# Minibinder mutations against a Rieske domain-containing protein

The target is a Rieske domain-containing protein from Muribaculaceae.

Target sequence: MKAKFIGTAIALAICGMLNSCETVDDDRIPYNGVYIDLGNLSYWQIYGVHYLGDYNRFIKEDRIPSNFHYNVTAETGFGGVLLVTGIDNTPLAYDLSCPVEIKRNIRVQFNPDTRIATCPVCHSEYDVCEFGGSPISGDAKRHRWGLRPYVVVPAIDGGYKIRQR

Starting binder sequence: GSKKLKRYKRYLKAIIKQLKKQVKLLKKYKSMPKSTVKFIKKIALEYIKLAKKYVKYFPDYKDIKKYIKYAEKYVKSVA

Backbone model:
Amino acid sequence: MKAKFIGTAIALAICGMLNSCETVDDDRIPYNGVYIDLGNLSYWQIYGVHYLGDYNRFIKEDRIPSNFHYNVTAETGFGGVLLVTGIDNTPLAYDLSCPVEIKRNIRVQFNPDTRIATCPVCHSEYDVCEFGGSPISGDAKRHRWGLRPYVVVPAIDGGYKIRQR
Amino acid sequence: GSKKLKRYKRYLKAIIKQLKKQVKLLKKYKSMPKSTVKFIKKIALEYIKLAKKYVKYFPDYKDIKKYIKYAEKYVKSVA
Repeated sequence: MKAKFIGTAIALAICGMLNSCETVDDDRIPYNGVYIDLGNLSYWQIYGVHYLGDYNRFIKEDRIPSNFHYNVTAETGFGGVLLVTGIDNTPLAYDLSCPVEIKRNIRVQFNPDTRIATCPVCHSEYDVCEFGGSPISGDAKRHRWGLRPYVVVPAIDGGYKIRQR
Repeated sequence: GSKKLKRYKRYLKAIIKQLKKQVKLLKKYKSMPKSTVKFIKKIALEYIKLAKKYVKYFPDYKDIKKYIKYAEKYVKSVA
């Protein structure tokens, strides 16, 4: 009976530690609107993402990507939107702004060779392809600060739309 | 570190799964528009590039190496 109680206590302590890891704060970046319509398949083929580590950025005020037409309803969040293909071949989206710096113009940089997003100022690293923008290293890891995620919703015409949660 | 190799193993598994899907689609190329074939072929070649990168960390994965060689020959042969 004592061994079972000790085992139960250890299991509860591990669950408590896992709950602490599950408390990644992904809400530090101010909430701005996000709406990017790539629902047309031709648009998705040109501006979307198609293989693990494929990526694109959407920053309306800088007209990024080039040749992408931003209408009045389009919004790209606080610092812009990073779009990537995740490990299971699903499109994933995040605000570009580093949650440590919290500046519209300090944007994480995605490395397609490592598939890690890195802040150029604080050098914190984020896992955007497998673990939802969770911090891997640096000040972000220490504080459990993650990227702000957005949703990528399939459209009837074969593409996707990117929206705030 | 060993955490990096665990991550690479998961990536390689996912990459091979997706490459197999692209190869399966390309086997139907004669029933597709040529622009669609070209697009699927591009995606398959990117997954081949990724597979070659990650399989280097797993020298004992001989069956995966054979599949990557087969997939590359096949994809490049598609008109």

All structures and binding outcomes here are computed predictions, and none comes from an assay.

1. If R7H is applied to the binder, predicted binding goes down sharply. In the starting design, Arg7 on binder helix 1 rests against target Ile116. With histidine there, the mutant has no reliable placement on the target, which suggests that a shorter, mostly neutral ring cannot stand in for arginine. The starting design remains the incumbent.

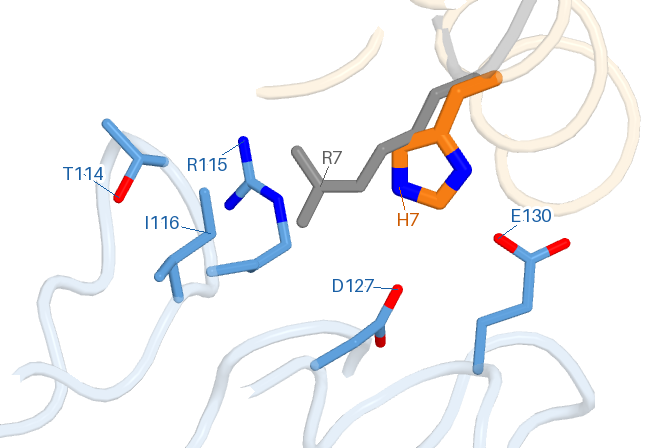
R7H overlaid on the incumbent's pose, with the old side chain gray, the new one orange, and target residues including Ile116, Asp127 and Glu130 blue. Only one of the repeated predictions is pictured each time, with dashes for its possible hydrogen bonds; the text counts only contacts that most of the models share.

2. The R7A change badly hurts predicted binding. Alanine removes most of the side chain that meets target Ile116, and again no convincing complex emerges. Both replacements give up reach and positive charge, so either property could be what binder position 7 needs.

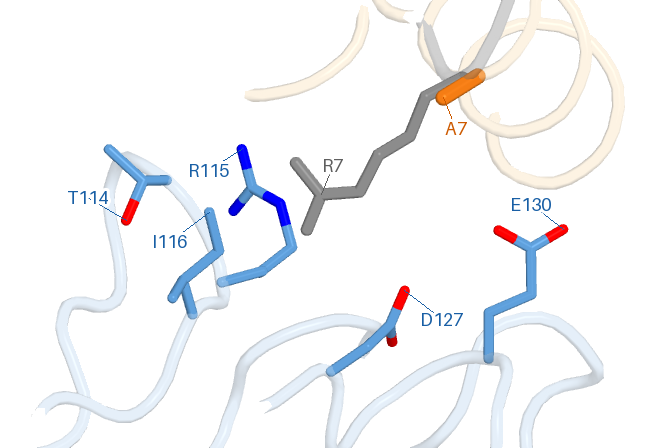
R7A overlaid on the incumbent's pose, near target Ile116, Asp127 and Glu130.

3. Predicted affinity following T36E+E72D turns out higher. Neither position 36 on binder helix 2 nor position 72 on helix 3 keeps a lasting contact with the target, before or after, so the contacts do not explain the gain. Extra negative charge might suit this lysine-rich binder, but neither mutation can be credited separately. The mutant becomes the incumbent, and both mutations carry forward.

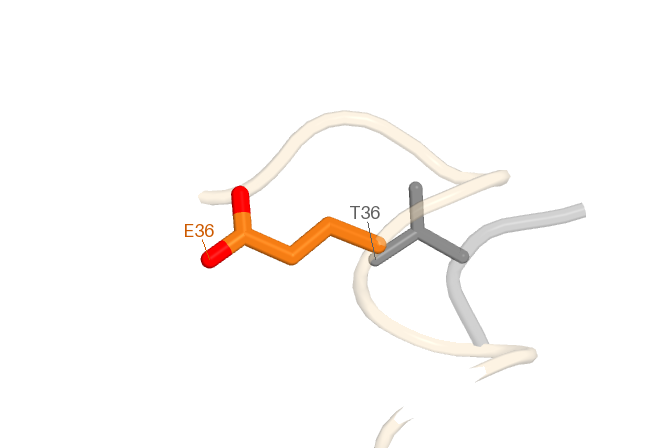
T36E, with no target residue near enough to be drawn.

4. Where E46P is made, the binder's modelled affinity falls steeply. Glu46 on helix 2 lies against target Tyr51, whereas the proline only grazes target Leu52 and Arg115 in a shifted pose. Binder Arg10 and Tyr11 lose their packing against target Glu130 and Leu52, respectively, and binder Lys53 loses a salt bridge to target Asp113. Proline lacks a backbone amide hydrogen and may distort the helix.

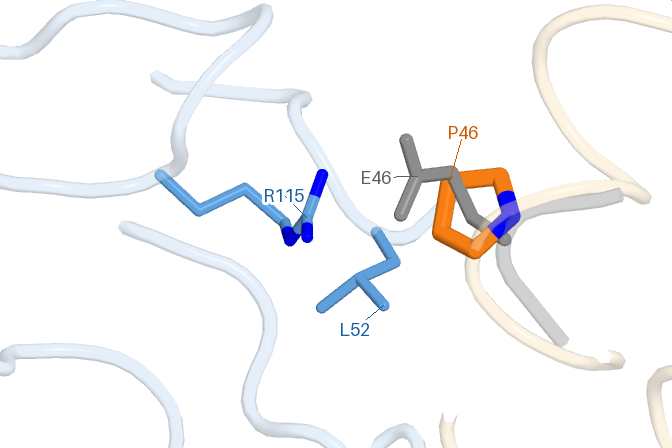
E46P beside target Leu52 and Arg115, with the old binder overlaid on the new pose.

5. The helix 2 pair E46P+Y47D in the binder is predicted to weaken binding greatly. In the incumbent, Glu46 and Tyr47 both lean on target Tyr51, and Tyr47 also hydrogen-bonds to the target's Leu52 backbone and Asn89. The mutant cannot be placed with confidence. Aspartate is probably too short to reproduce those bonds, though the proline is already damaging alone.

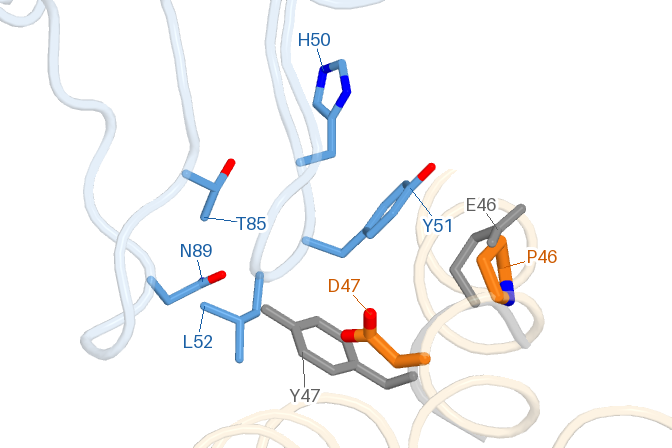
E46P+Y47D overlaid on the incumbent's pose, near target Tyr51, Leu52 and Asn89.

6. If F39V+Y47A is applied, binding is expected to go far down. Binder Phe39 normally sits against target Gln45 and His50, while binder Tyr47 engages target Tyr51, Leu52 and Asn89. With both rings gone from helix 2, no dependable pose remains. Lost aromatic surface is a likely cause, but each mutation's share is unknown.

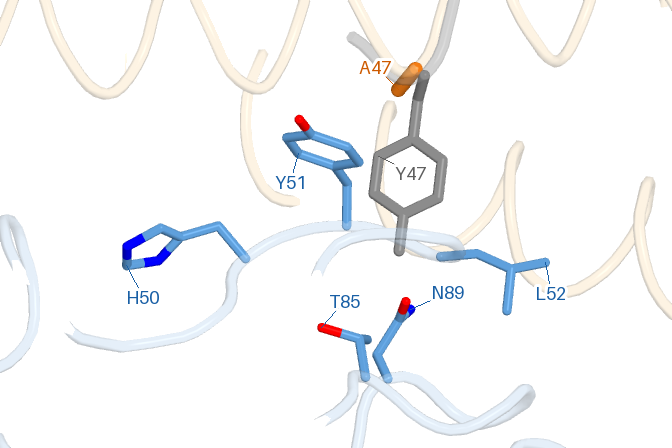
The Y47A site, with target His50, Tyr51, Leu52 and Asn89.

7. The L50Q change helps predicted binding. Leu50 on binder helix 2 only brushes target Tyr51, Leu52 and Arg115, whereas glutamine hydrogen-bonds to the Leu52 backbone and to Arg115. Its amide appears to satisfy polar groups that leucine cannot. Packing also rearranges: target Leu52 trades binder Tyr11 and Ile15 for Gln18 and Tyr47, binder Ile43 gains target Tyr51, and binder Phe39 leaves target Gln45. L50Q joins T36E+E72D in the new incumbent.

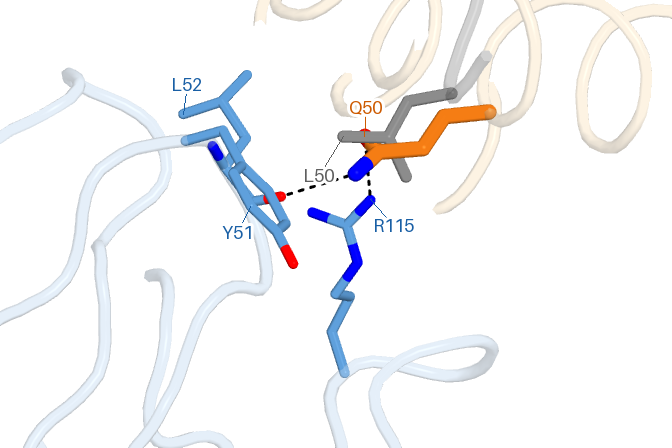
L50Q with target Tyr51, Leu52 and Arg115.

8. Computed affinity following E46M turns out much lower. Methionine lies against target Tyr51 just as binder Glu46 does, so the contacts offer no explanation. Because methionine is comfortable in a helix, backbone distortion is unlikely to account for every loss at this position. The glutamate's charge or polarity may itself matter.

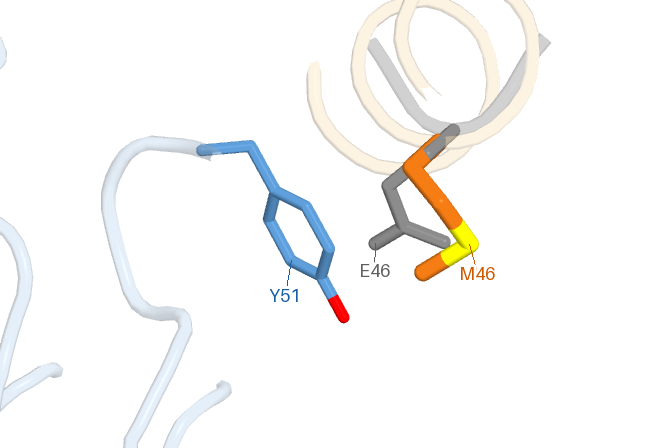
E46M beside target Tyr51.

9. Where A14W+I15Y is made, predicted affinity drops a long way. On binder helix 1, Ala14 fits against target Ile87, and Ile15 lightly touches target Leu52 and Arg115. The mutant has no well-defined binding pose. The large aromatic side chains plausibly crowd this face of the helix, although either mutation could be responsible.

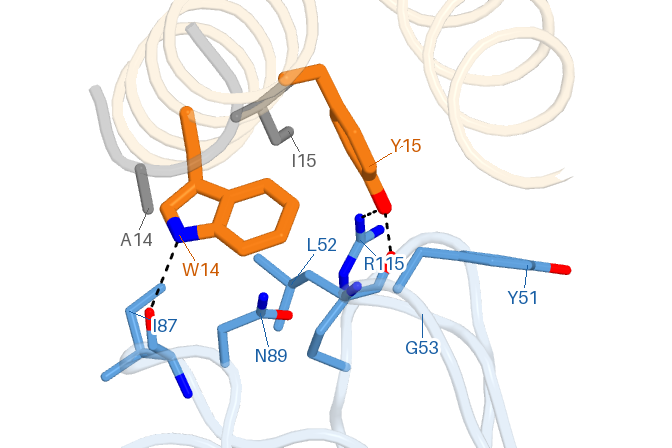
A14W+I15Y with target Leu52, Ile87, Asn89 and Arg115.

10. The helix 1 mutation Y11V in the binder leaves predicted binding about as it is. Tyr11 spans target Ile87, Arg115 and Glu130, and valine keeps only Arg115. Binder Arg7 meanwhile gains a hydrogen bond to the backbone of target Thr114, which may offset the lost packing. The ring seems dispensable, but the incumbent keeps Tyr11.

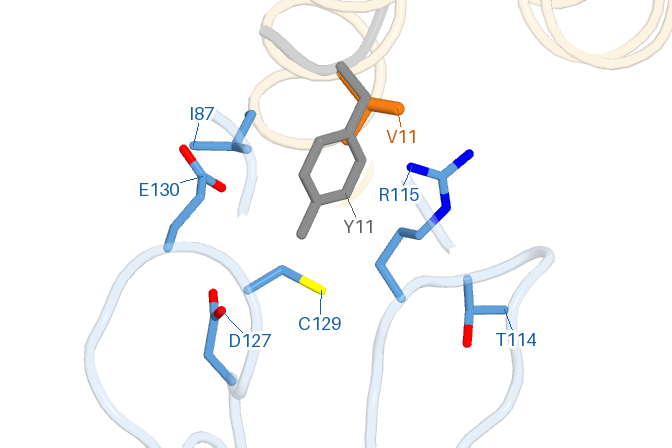
Y11V with target Ile87, Thr114, Arg115 and Glu130.

11. If Y11V+E46P is applied, modelled binding goes down heavily. Binder Val11 merely skims the target surface that tyrosine covers, while Pro46 stays on target Tyr51. Binder Arg7, Arg10 and Gln18 lose their packing against target Ile116, Glu130 and Leu52, respectively, although Phe39 regains target Gln45. Since Y11V alone is roughly neutral, the proline is the likelier cause.

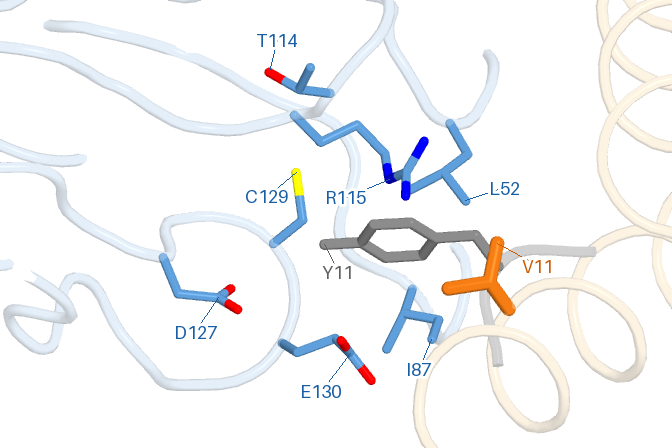
The Y11V site, with target Leu52, Ile87, Arg115 and Glu130.

12. The E46P+Y47E change is expected to hurt binding severely. Both new residues touch target Tyr51, but Glu47 lacks the tyrosine's packing and backbone hydrogen bond with target Leu52. Binder Tyr11 replaces Gln18 against that leucine, and binder Phe39 and Ile43 pick up target Gln45 and His50. These additions apparently fail to compensate.

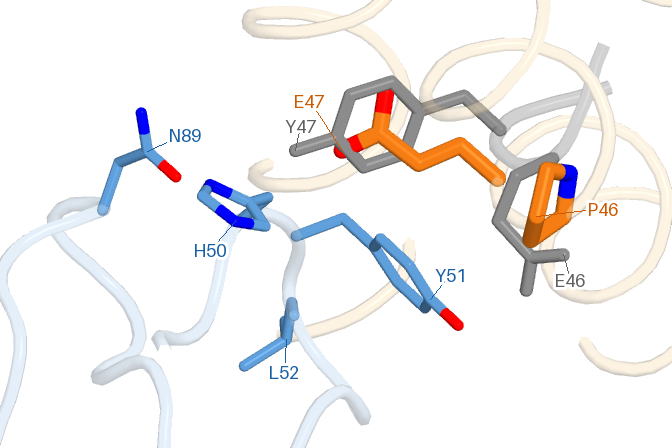
E46P+Y47E with target His50, Tyr51, Leu52 and Asn89.

13. Predicted affinity following E46P alone, now in the incumbent carrying Gln50, turns out far lower. Proline retains the glutamate's contact with target Tyr51. However, binder Ile43 moves from Tyr51 to target His50, Gln18 leaves target Leu52, and Phe39 returns to target Gln45. Loss of the carboxylate, shared with E46M, may be compounded by strain in helix 2.

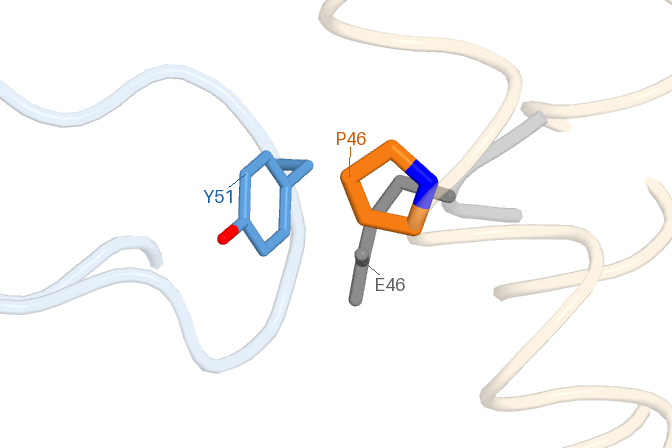
E46P beside target Tyr51.

14. Where Y47E is made by itself, computed affinity falls sharply. Glutamate still meets target Tyr51 but gives up the tyrosine's packing and hydrogen bond with target Leu52. That leucine also loses its backbone bond to binder Gln50 and its contact with binder Gln18, while binder Tyr11 and Ile15 return to it and Phe39 regains target Gln45. Tyr47 therefore seems to help seat its neighbours as well as making its own contacts.

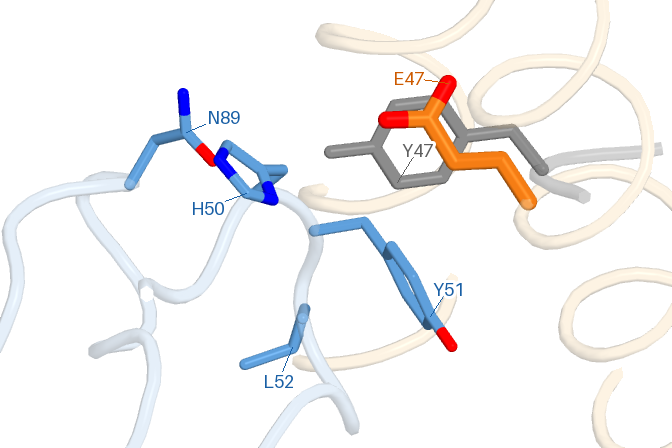
Y47E with target His50, Tyr51, Leu52 and Asn89.

15. The double mutation K6A+E46P in the binder strongly weakens predicted binding. Position 6 on helix 1 has no persistent target contact as lysine or alanine, and position 46 stays against target Tyr51. The rearrangements of mutant 13 recur, with binder Tyr11 also meeting target Leu52. The loss probably comes from E46P, which K6A does not rescue.

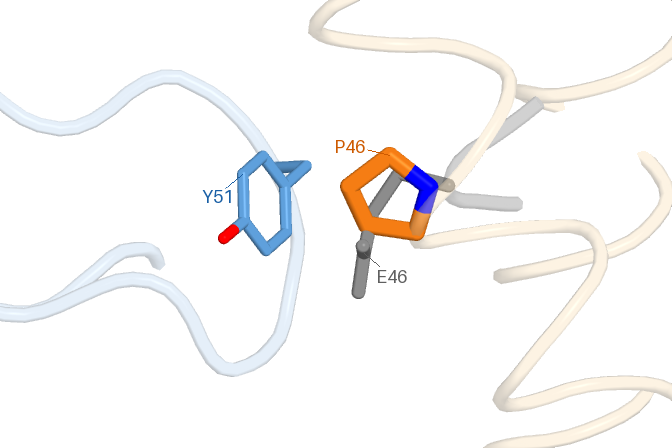
The E46P site, with target Tyr51.

16. If I43L is applied, predicted binding goes down by a wide margin. Both isomers contact target Tyr51 from binder helix 2. With leucine, however, binder Tyr47 loses its packing and backbone hydrogen bond at target Leu52 and bonds to target Asn89 instead, while binder Tyr11 replaces Gln18 against Leu52. Isoleucine's branching close to the backbone may set how the helix sits. The incumbent is retained.

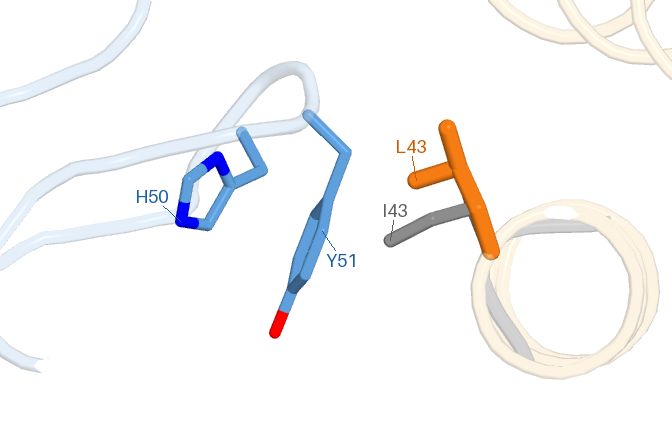
I43L with target His50 and Tyr51.

The best design overall is mutant 7, which carries T36E+L50Q+E72D. It has a confidently modelled interface and is predicted to bind far better than the starting design.

Final binder sequence: GSKKLKRYKRYLKAIIKQLKKQVKLLKKYKSMPKSEVKFIKKIALEYIKQAKKYVKYFPDYKDIKKYIKYADKYVKSVA

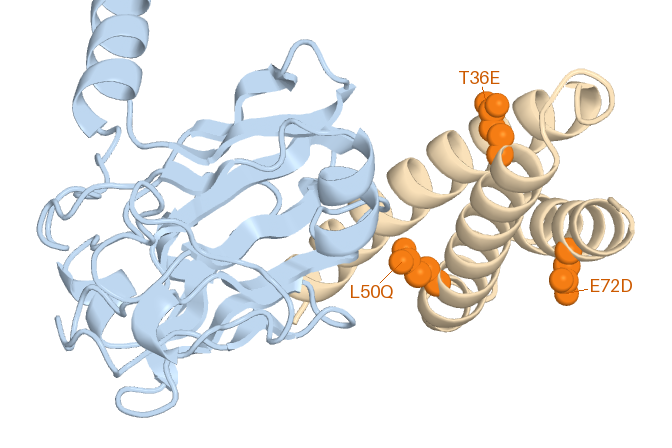
The whole final complex, with the target pale blue, the binder pale orange, and the side chains changed by T36E+L50Q+E72D as orange spheres.

The predictions favor a binder whose helix 2 fits closely against the target's His50, Tyr51 and Leu52 loop. That means isoleucine at binder position 43, glutamate at 46, a tyrosine ring with its hydroxyl at 47, and glutamine at 50 to link the target's Leu52 backbone with Arg115. On either side, binder Phe39 meets target His50, Lys53 pairs with target Asp113, and Tyr54 hydrogen-bonds to the target's Asp113 backbone and Arg115, though none of these binder residues is tested alone.

On binder helix 1, the predictions favor a long, positively charged arginine at 7 against target Ile116 and tolerate valine as well as tyrosine at 11. Binder Arg10, which forms a salt bridge with target Glu130, and Gln18, against target Leu52 and Asn89, remain untested. Away from the interface, binder Glu36 and Asp72 are favored as a pair. The predictions argue against shortening Arg7, placing bulky aromatics at both 14 and 15, swapping Ile43 for leucine, putting proline or methionine at 46, and replacing Tyr47 with an acidic residue.